# Substitutions in a nanobody designed against Cro protein

Target, Cro protein: MSYGLEWQPQGVRNTLATNNIETVAELARFLGVGSSTVYDAFDRNWAGRATPTLIDAMCQKFGIPMSQIVVEPMTKARPKQIRARRAVTVV

Starting nanobody: QVQLVESGGGLVQSGDSLRLSCTASGRTSDIDLMGWYRQAPGKRRELVADIRKDGKANYADSVKGRFTISRDNTKDTVYLQMNSLKPEDTAVYYCNAERILLGVDYWGKGTQVTVSS

Predicted starting complex, target first:
């Protein structure tokens, strides 16, 4: 299982609409990132992944919490490795 | 709304060239990606090439080195220069335009390209 952040599409769209951003160029300029960064994240059914740098820029520039624009993947693994660490720390 | 009008298709012989054009009209300021797909009889529609508003292009492997996509943002027009045409390039070619941040795309009616041997 891998951990990764995925866009929350309705949250992103709402944020963009509230800030009157419609195009890749507008978003890139507003965030201060290159247009390729925005294209890579959102083209073709938003196949890209939310990267830490882009998430940070969006949260800072729009003044929003991360939870508005990304969904944390569910982890199906119980915290076995964390519990094993706690079990190991038992003497 | 956005309308896409293709032109430039036709019947040519193997080894010939054709140039396709597609002009977008309507609300076009937020079209971030334009390109060409094709569909041959009995096959699924496949990407041929697309081009971003900043000019970066992407090509299907089957057309690399033979086809060149270009875009004139002042005319909202995308071009596909098709060189060294082969019978397997025979298909209906469809123009596509996408508003990337909305996940919405638009399609032309298509133009027939037929390459005889």
């Amino acid at each position: 299982m891998s951990y990764g952040l995925e866009w929350q599409p309705q949250g992103v769209r709402n944020t963009l609409a509230t800030n009157n951003i419609e195009t890749v160029a507008e978003l890139a300029r507003f965030l201060g990132v290159g247009s390729s960064t925005v294209y890579d994240a959102f083209d073709r059914n938003w196949a890209g992944r939310a990267t830490p740098t882009l998430i940070d820029a969006m949260c800072q520039k729009f003044g929003i919490p991360m939870s508005q624009i990304v969904v944390e993947p569910m982890t199906k693994a119980r915290p076995k490795q964390i519990r094993a660490r706690r079990a190991v720390t038992v003497v | 709304q956005v309308q896409l009008v293709e032109s430039g298709g036709g019947l040519v012989q193997s080894g010939d060239s054709l140039r396709l054009s597609c002009t977008a009209s309507g609300r076009t300021s937020d079209i971030d990606l334009m390109g060409w797909y094709r569909q041959a009889p009995g096959k699924r529609r496949e990407l041929v090439a697309d081009i971003r508003k900043d000019g970066k292009a992407n090509y299907a492997d089957s057309v690399k080195g033979r086809f060149t996509i270009s875009r004139d943002n002042t005319k909202d027009t995308v071009y596909l220069q098709m060189n060294s045409l082969k019978p397997e390039d025979t298909a209906v070619y469809y123009c596509n335009a996408e508003r990337i941040l909305l996940g919405v795309d638009y399609w032309g009616k298509g133009t027939q390209v037929t390459v005889s041997s």

The site spanned helices and loops of Cro, combining hydrophobic residues such as V24, Y39 and F42 with charged E22, D43 and R44. Numbering is sequential along each chain, rather than by an antibody scheme. All structures and binding outcomes were computational predictions, and none was measured. Each variant was compared with the parent sequence, the best design at that point, and its changes were discarded unless noted.

## R52P and L101F

Binder R52 hydrogen-bonded to target S36 and lay against Y39, while binder L101 nestled among target L16, V24, L27 and F42. Changing both gave a large predicted loss. No reliable pose emerged; proline may have distorted CDR2, or phenylalanine overfilled the pocket.

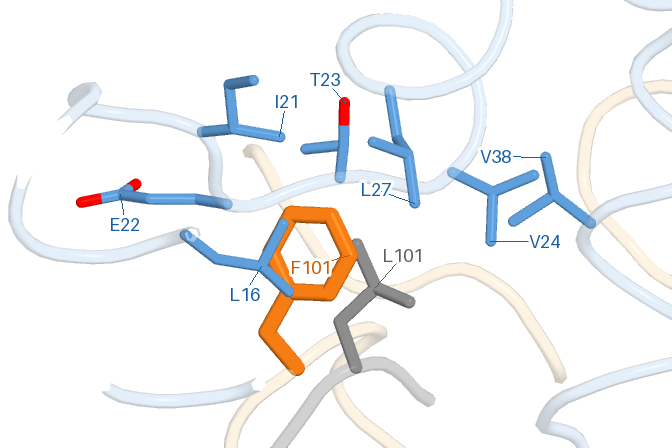
L101F overlaid on the parent pose, with the old side chain gray, the new orange, and target residues including L16, V24 and L27 blue. In every panel, a dashed line is a polar contact in that particular model; the text goes by what most predictions agree on, which may be fewer bonds.

## R27W and D32Y

In CDR1, R27 formed a salt bridge with target E22, and D32 hydrogen-bonded to target V24 and Y39. The aromatic replacements were expected to hurt. The binder could not be placed confidently, possibly because polar anchors were lost.

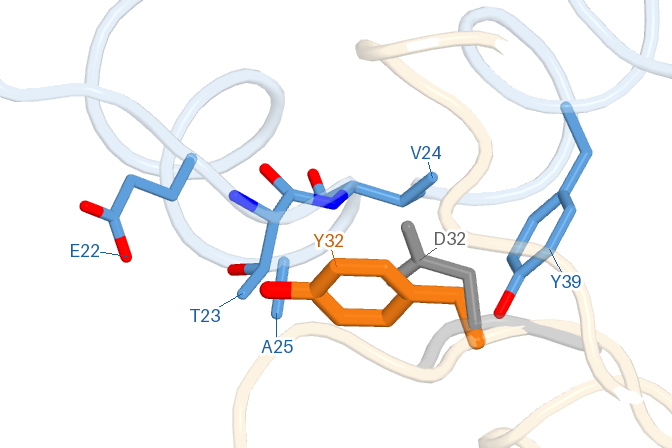
D32Y overlaid on the parent pose near target V24 and Y39.

## D32W and E98T

Binder D32 bonded to the backbone of target V24, whereas E98 in CDR3 had no stable partner. The predicted effect was strongly negative. The pose was uncertain, and tryptophan may have been too bulky, although its effect was not isolated.

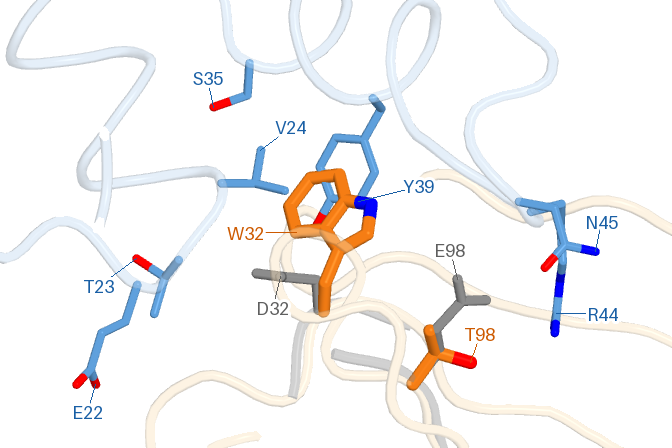
D32W and E98T overlaid on the parent pose near target V24, Y39 and R44.

## L33H and G103Q

Binder L33 only grazed target R44, and G103 in CDR3 made no lasting contact. This variant was predicted to strengthen binding and became the parent sequence. The histidine lay against target Y39 and hydrogen-bonded to D43, while the glutamine bonded to target R13 and N45 and rested on W46. Either set of new contacts could explain the gain.

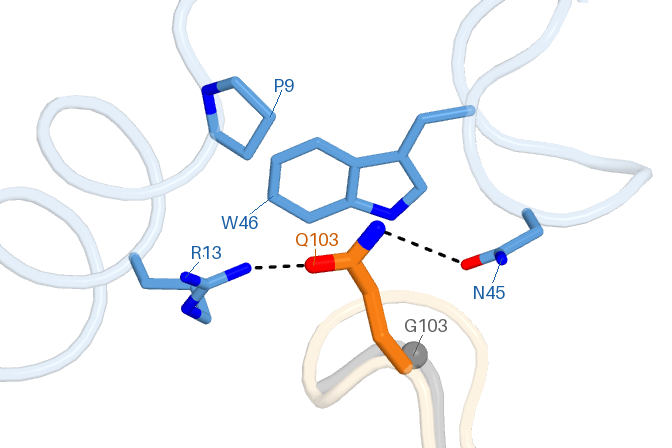
G103Q near target R13, N45 and W46, with the old binder overlaid on the new pose.

## Q103V and D105W

Binder Q103 engaged target R13, N45 and W46; binder D105 had no regular contact. A predicted loss followed. Valine still touched W46 but could not supply glutamine's hydrogen bonds, a plausible cause, and tryptophan found no partner. Binder D32 and K53 also lost hydrogen bonds.

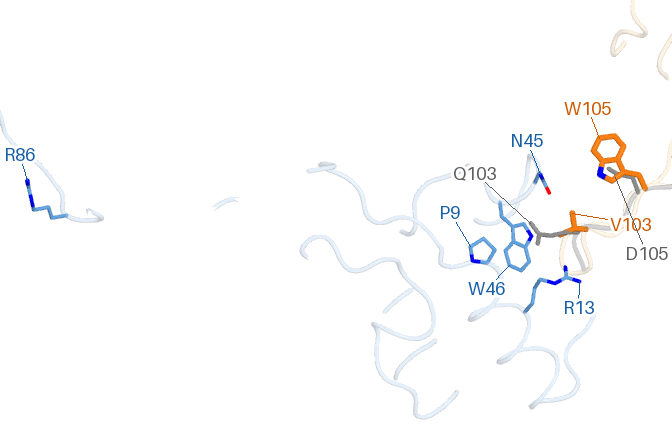
Q103V and D105W with target R13, N45 and W46.

## R27I and I100P

Binder R27 had initially paired with target E22. Binder I100 sat against target V24, Y39, F42 and D43, its backbone bonding to W46. The changes were expected to hurt severely. No dependable pose resulted, perhaps because proline restricts the loop and lacks a backbone amide hydrogen.

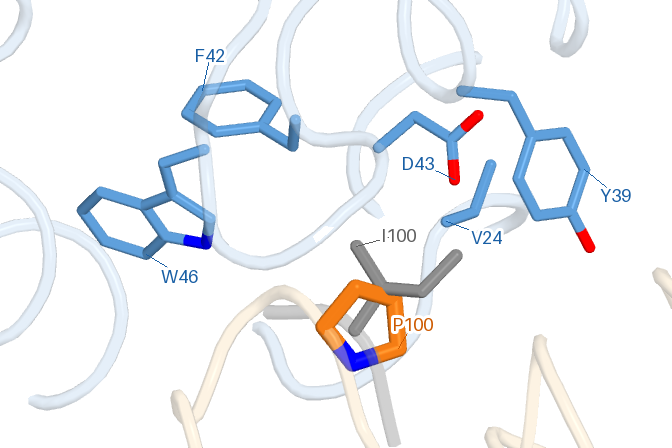
I100P with target V24, Y39, F42 and W46.

## I100V and Q103G

This variant shortened binder I100, on the hydrophobic patch, and removed the glutamine that reached target R13, N45 and W46. Binding was predicted to weaken greatly. Valine retained most contacts, but glycine merely brushed R13, suggesting that the missing glutamine mattered more.

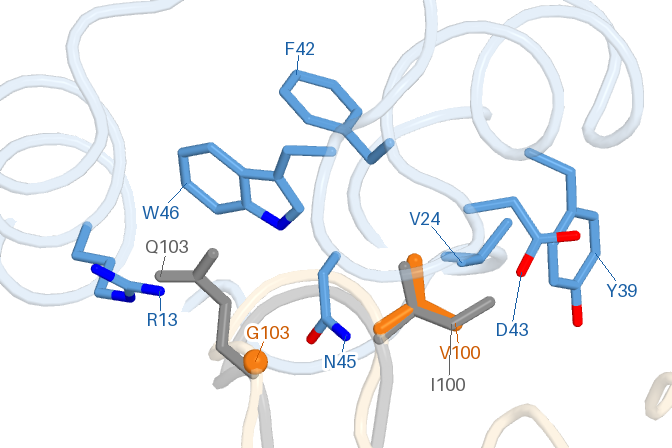
I100V and Q103G with target R13, F42, N45 and W46.

## K53D and L102P

The backbone of binder K53 bonded to target Y39, and binder L102 lightly touched target E22. The predicted loss was large. Without a trustworthy pose, contacts could not explain it, though proline may have distorted CDR3.

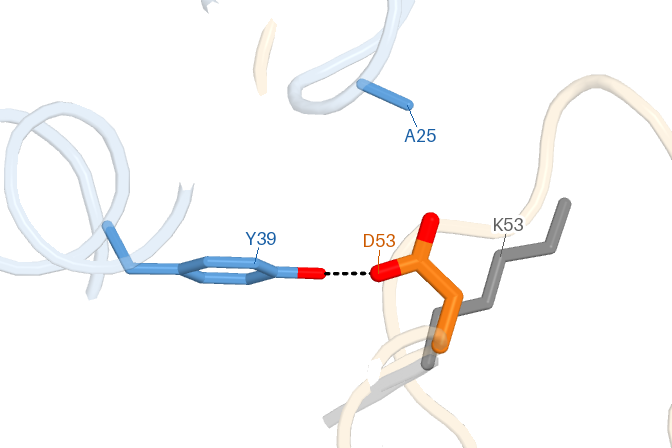
K53D with target A25 and Y39.

## D30L and D54E

Binder D30 rested on target T23, near the like-charged E22, while binder D54 skimmed target S35 and Y39. The pair was expected to help, and both changes were kept. Neither new side chain made much contact, so relief of repulsion from E22 was a plausible reason.

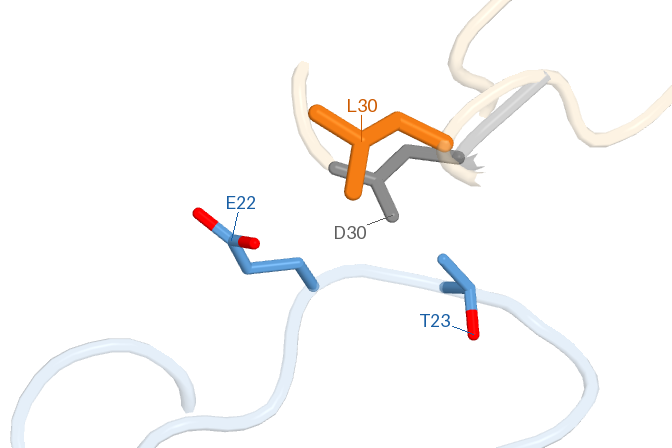
D30L with target E22 and T23.

## D50Y and Q103H

Binder D50 formed a salt bridge with target R44 close to D43, and binder Q103 contacted target R13, N45 and W46. The predicted effect was negative. Tyrosine hydrogen-bonded to D43 and leaned on R44, while histidine engaged only N45. Losing the salt bridge, glutamine's wider reach, or both probably outweighed the new bond.

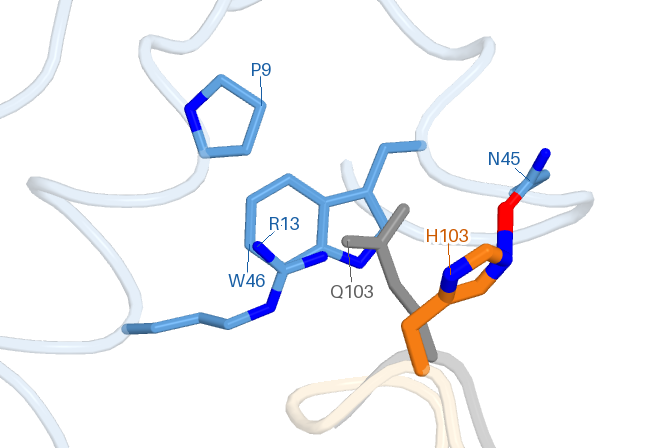
Q103H with target R13, N45 and W46.

## L102R

L102 in CDR3 now had no persistent target contact. Arginine produced a predicted gain and was carried forward. It formed a salt bridge with target E22 and a hydrogen bond to the I21 backbone. Its length and positive charge apparently suited this acidic part of the site.

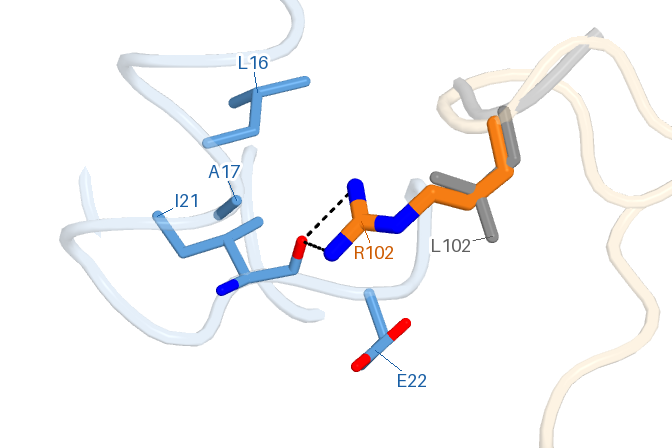
L102R with target I21 and E22.

## R52L

Binder R52 now lay against target Y39 and formed salt bridges with D40 and D43. Leucine was predicted to weaken binding sharply. It preserved the Y39 contact but neither bridge, and binder D32 and H33 each lost a hydrogen bond. Hydrophobic contact alone seemed insufficient here.

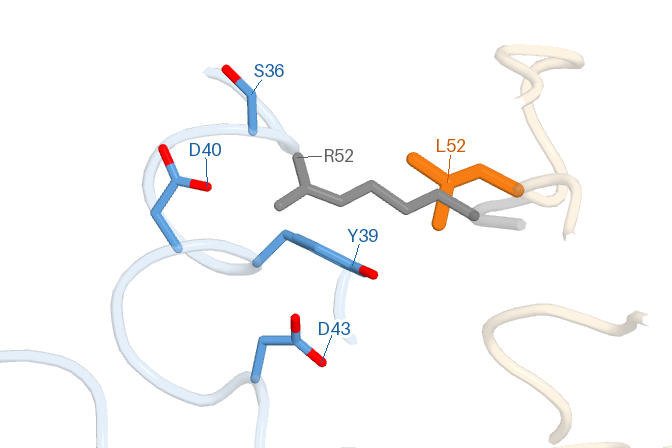
R52L with target Y39, D40 and D43.

## R99N and I100V

Binder R99 paired with target E22, and binder I100 covered target V24, Y39 and F42. Predicted binding was essentially unchanged, so the parent sequence stayed. Valine held the same contacts, and asparagine bonded to the E22 backbone. Binder R27 gained a salt bridge to target E22, possibly compensating for the lost one.

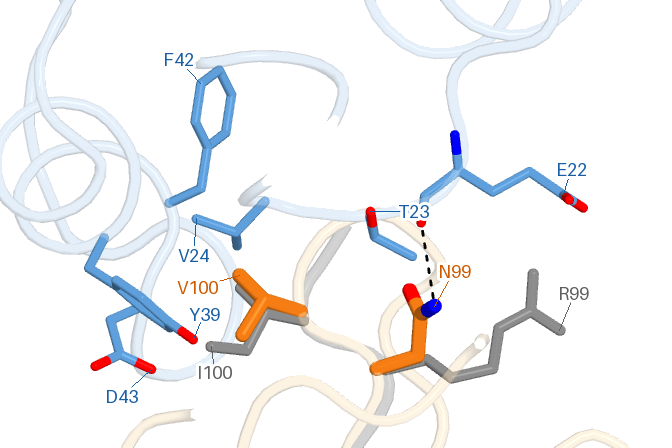
R99N and I100V near target E22, V24 and Y39, with the old binder overlaid on the new pose.

## D32R

Binder D32 fitted against target V24 and Y39, hydrogen-bonding to both. This single change brought a large predicted loss. No clear pose remained. Long, cationic arginine probably could not replace a short acceptor at the V24 backbone, consistent with the earlier bulky replacements.

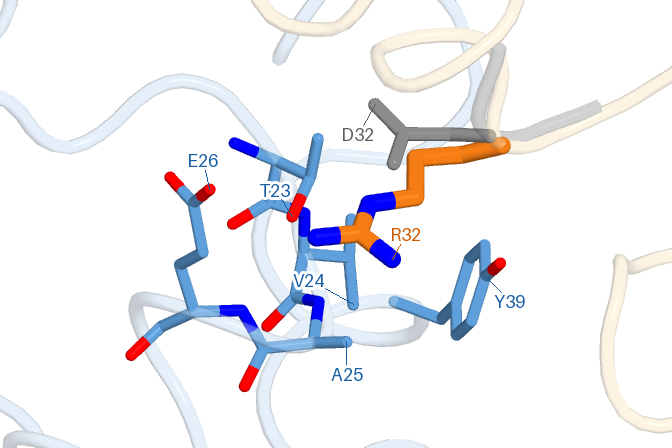
D32R overlaid on the parent pose near target V24 and Y39.

## R52K

Binder R52 bridged target D40 and D43 beside Y39. Lysine, despite its matching charge, was expected to hurt. It kept Y39 and D43 but lost D40, and binder K53 and R102 lost hydrogen bonds. Arginine's broader charged group may have supported this network better.

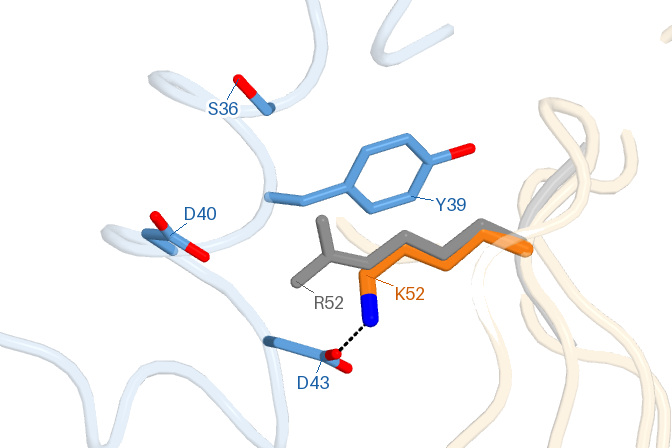
R52K with target Y39, D40 and D43.

## A57P and I100V

A57 in CDR2 had no stable partner, whereas binder I100 contacted target V24, Y39, F42 and W46. Together the changes were predicted to weaken binding. Contacts were unaltered and offered no explanation; proline may have strained CDR2.

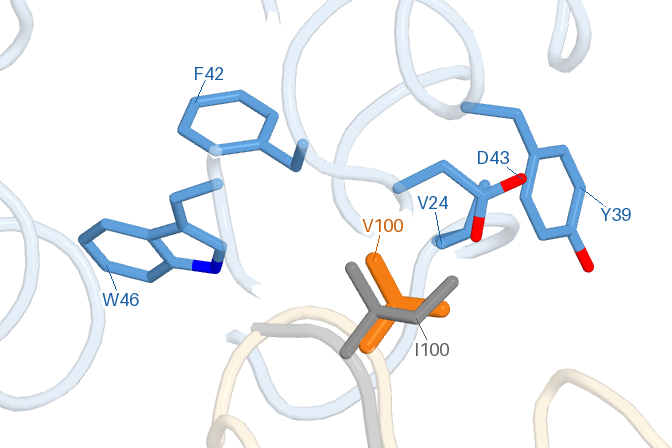
I100V with target V24, Y39, F42 and W46.

## I100V and R102P

Binder I100 occupied the hydrophobic patch, and binder R102 held target I21 and E22. The predicted effect was strongly negative. Valine maintained its contacts, but proline touched target R13 instead, and binder D32 lost its original hydrogen bonds. The lost salt bridge and a reshaped loop were likely contributors.

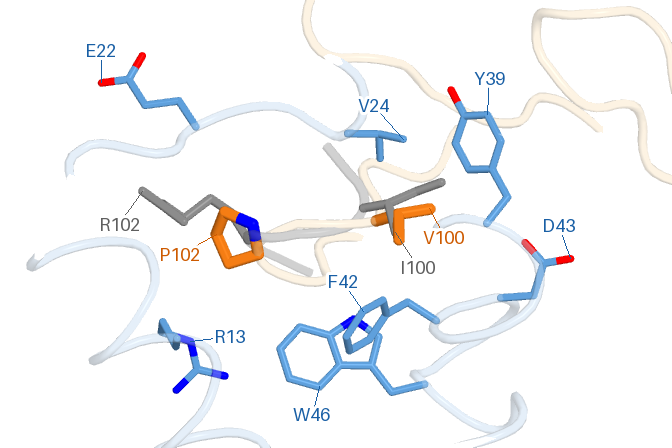
I100V and R102P with target R13, E22, V24 and Y39.

## K53D and I100V

Binder K53 bonded through its backbone to target Y39, and binder I100 lay on target V24, Y39 and F42. This combination yielded a predicted gain and became the parent sequence. Aspartate hydrogen-bonded to Y39 and valine added contact with target D43, although binder R52 lost both salt bridges. The aspartate's bond may have helped, but neither change was tested alone.

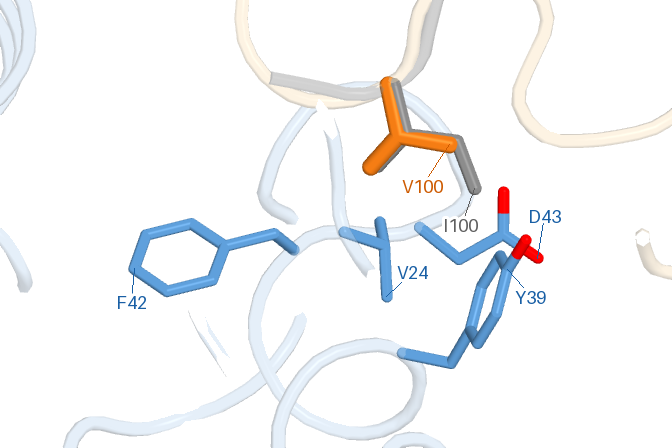
I100V near target V24, Y39, F42 and D43, with the old binder overlaid on the new pose.

## D53E and N58D

Binder D53 hydrogen-bonded to target Y39, and binder N58 grazed target R44. The predicted effect was neutral, and neither change was kept. Glutamate scarcely reached Y39 and the new aspartate had no steady partner, suggesting that the bond from position 53 was dispensable.

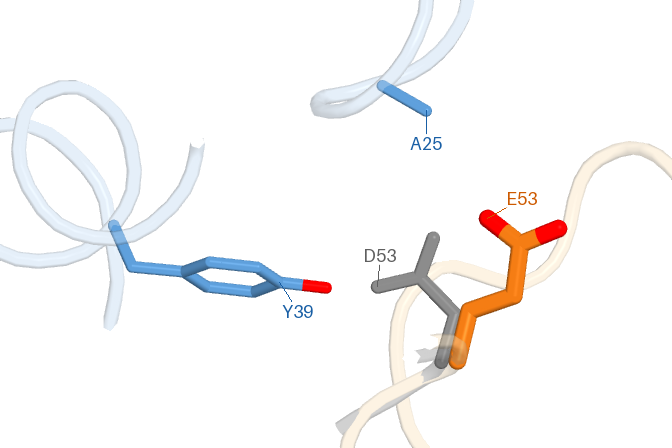
D53E with target A25 and Y39.

## Final design and target preferences

The best design carried D30L, L33H, K53D, D54E, I100V, L102R and G103Q. Its interface was modelled confidently, with a large predicted gain over the start.

Final nanobody: QVQLVESGGGLVQSGDSLRLSCTASGRTSLIDHMGWYRQAPGKRRELVADIRDEGKANYADSVKGRFTISRDNTKDTVYLQMNSLKPEDTAVYYCNAERVLRQVDYWGKGTQVTVSS

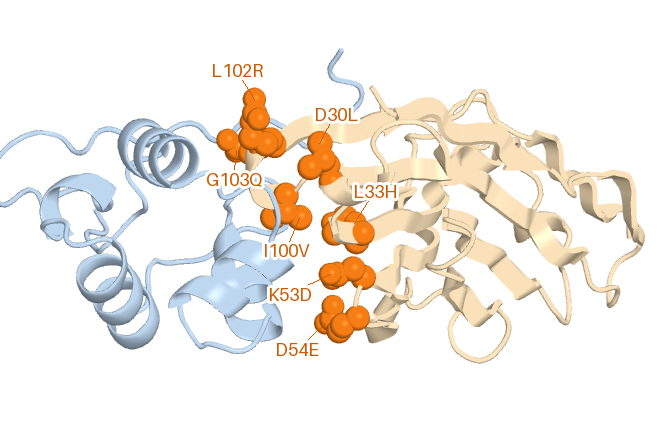
The final complex, with the target pale blue, the binder pale orange and changed side chains as orange spheres.

The predictions favored an aliphatic center in CDR3: valine or isoleucine at binder position 100 against target V24, Y39 and F42, and leucine at 101 reaching target L16 and L27. Around it, they favored binder D32 at the target V24 backbone, binder R52 beside target Y39, binder R102 paired with target E22, and binder Q103 against target N45 and W46. With support only from paired changes, they also preferred histidine at 33 facing target D43, aspartate at 50 facing target R44, and an uncharged residue at 30 near target E22.

In the binder, the predictions argued against bulky residues at 32, leucine or lysine at 52, and giving up glutamine at 103. Every variant that put proline into a binding loop was also expected to hurt, although each carried a second change.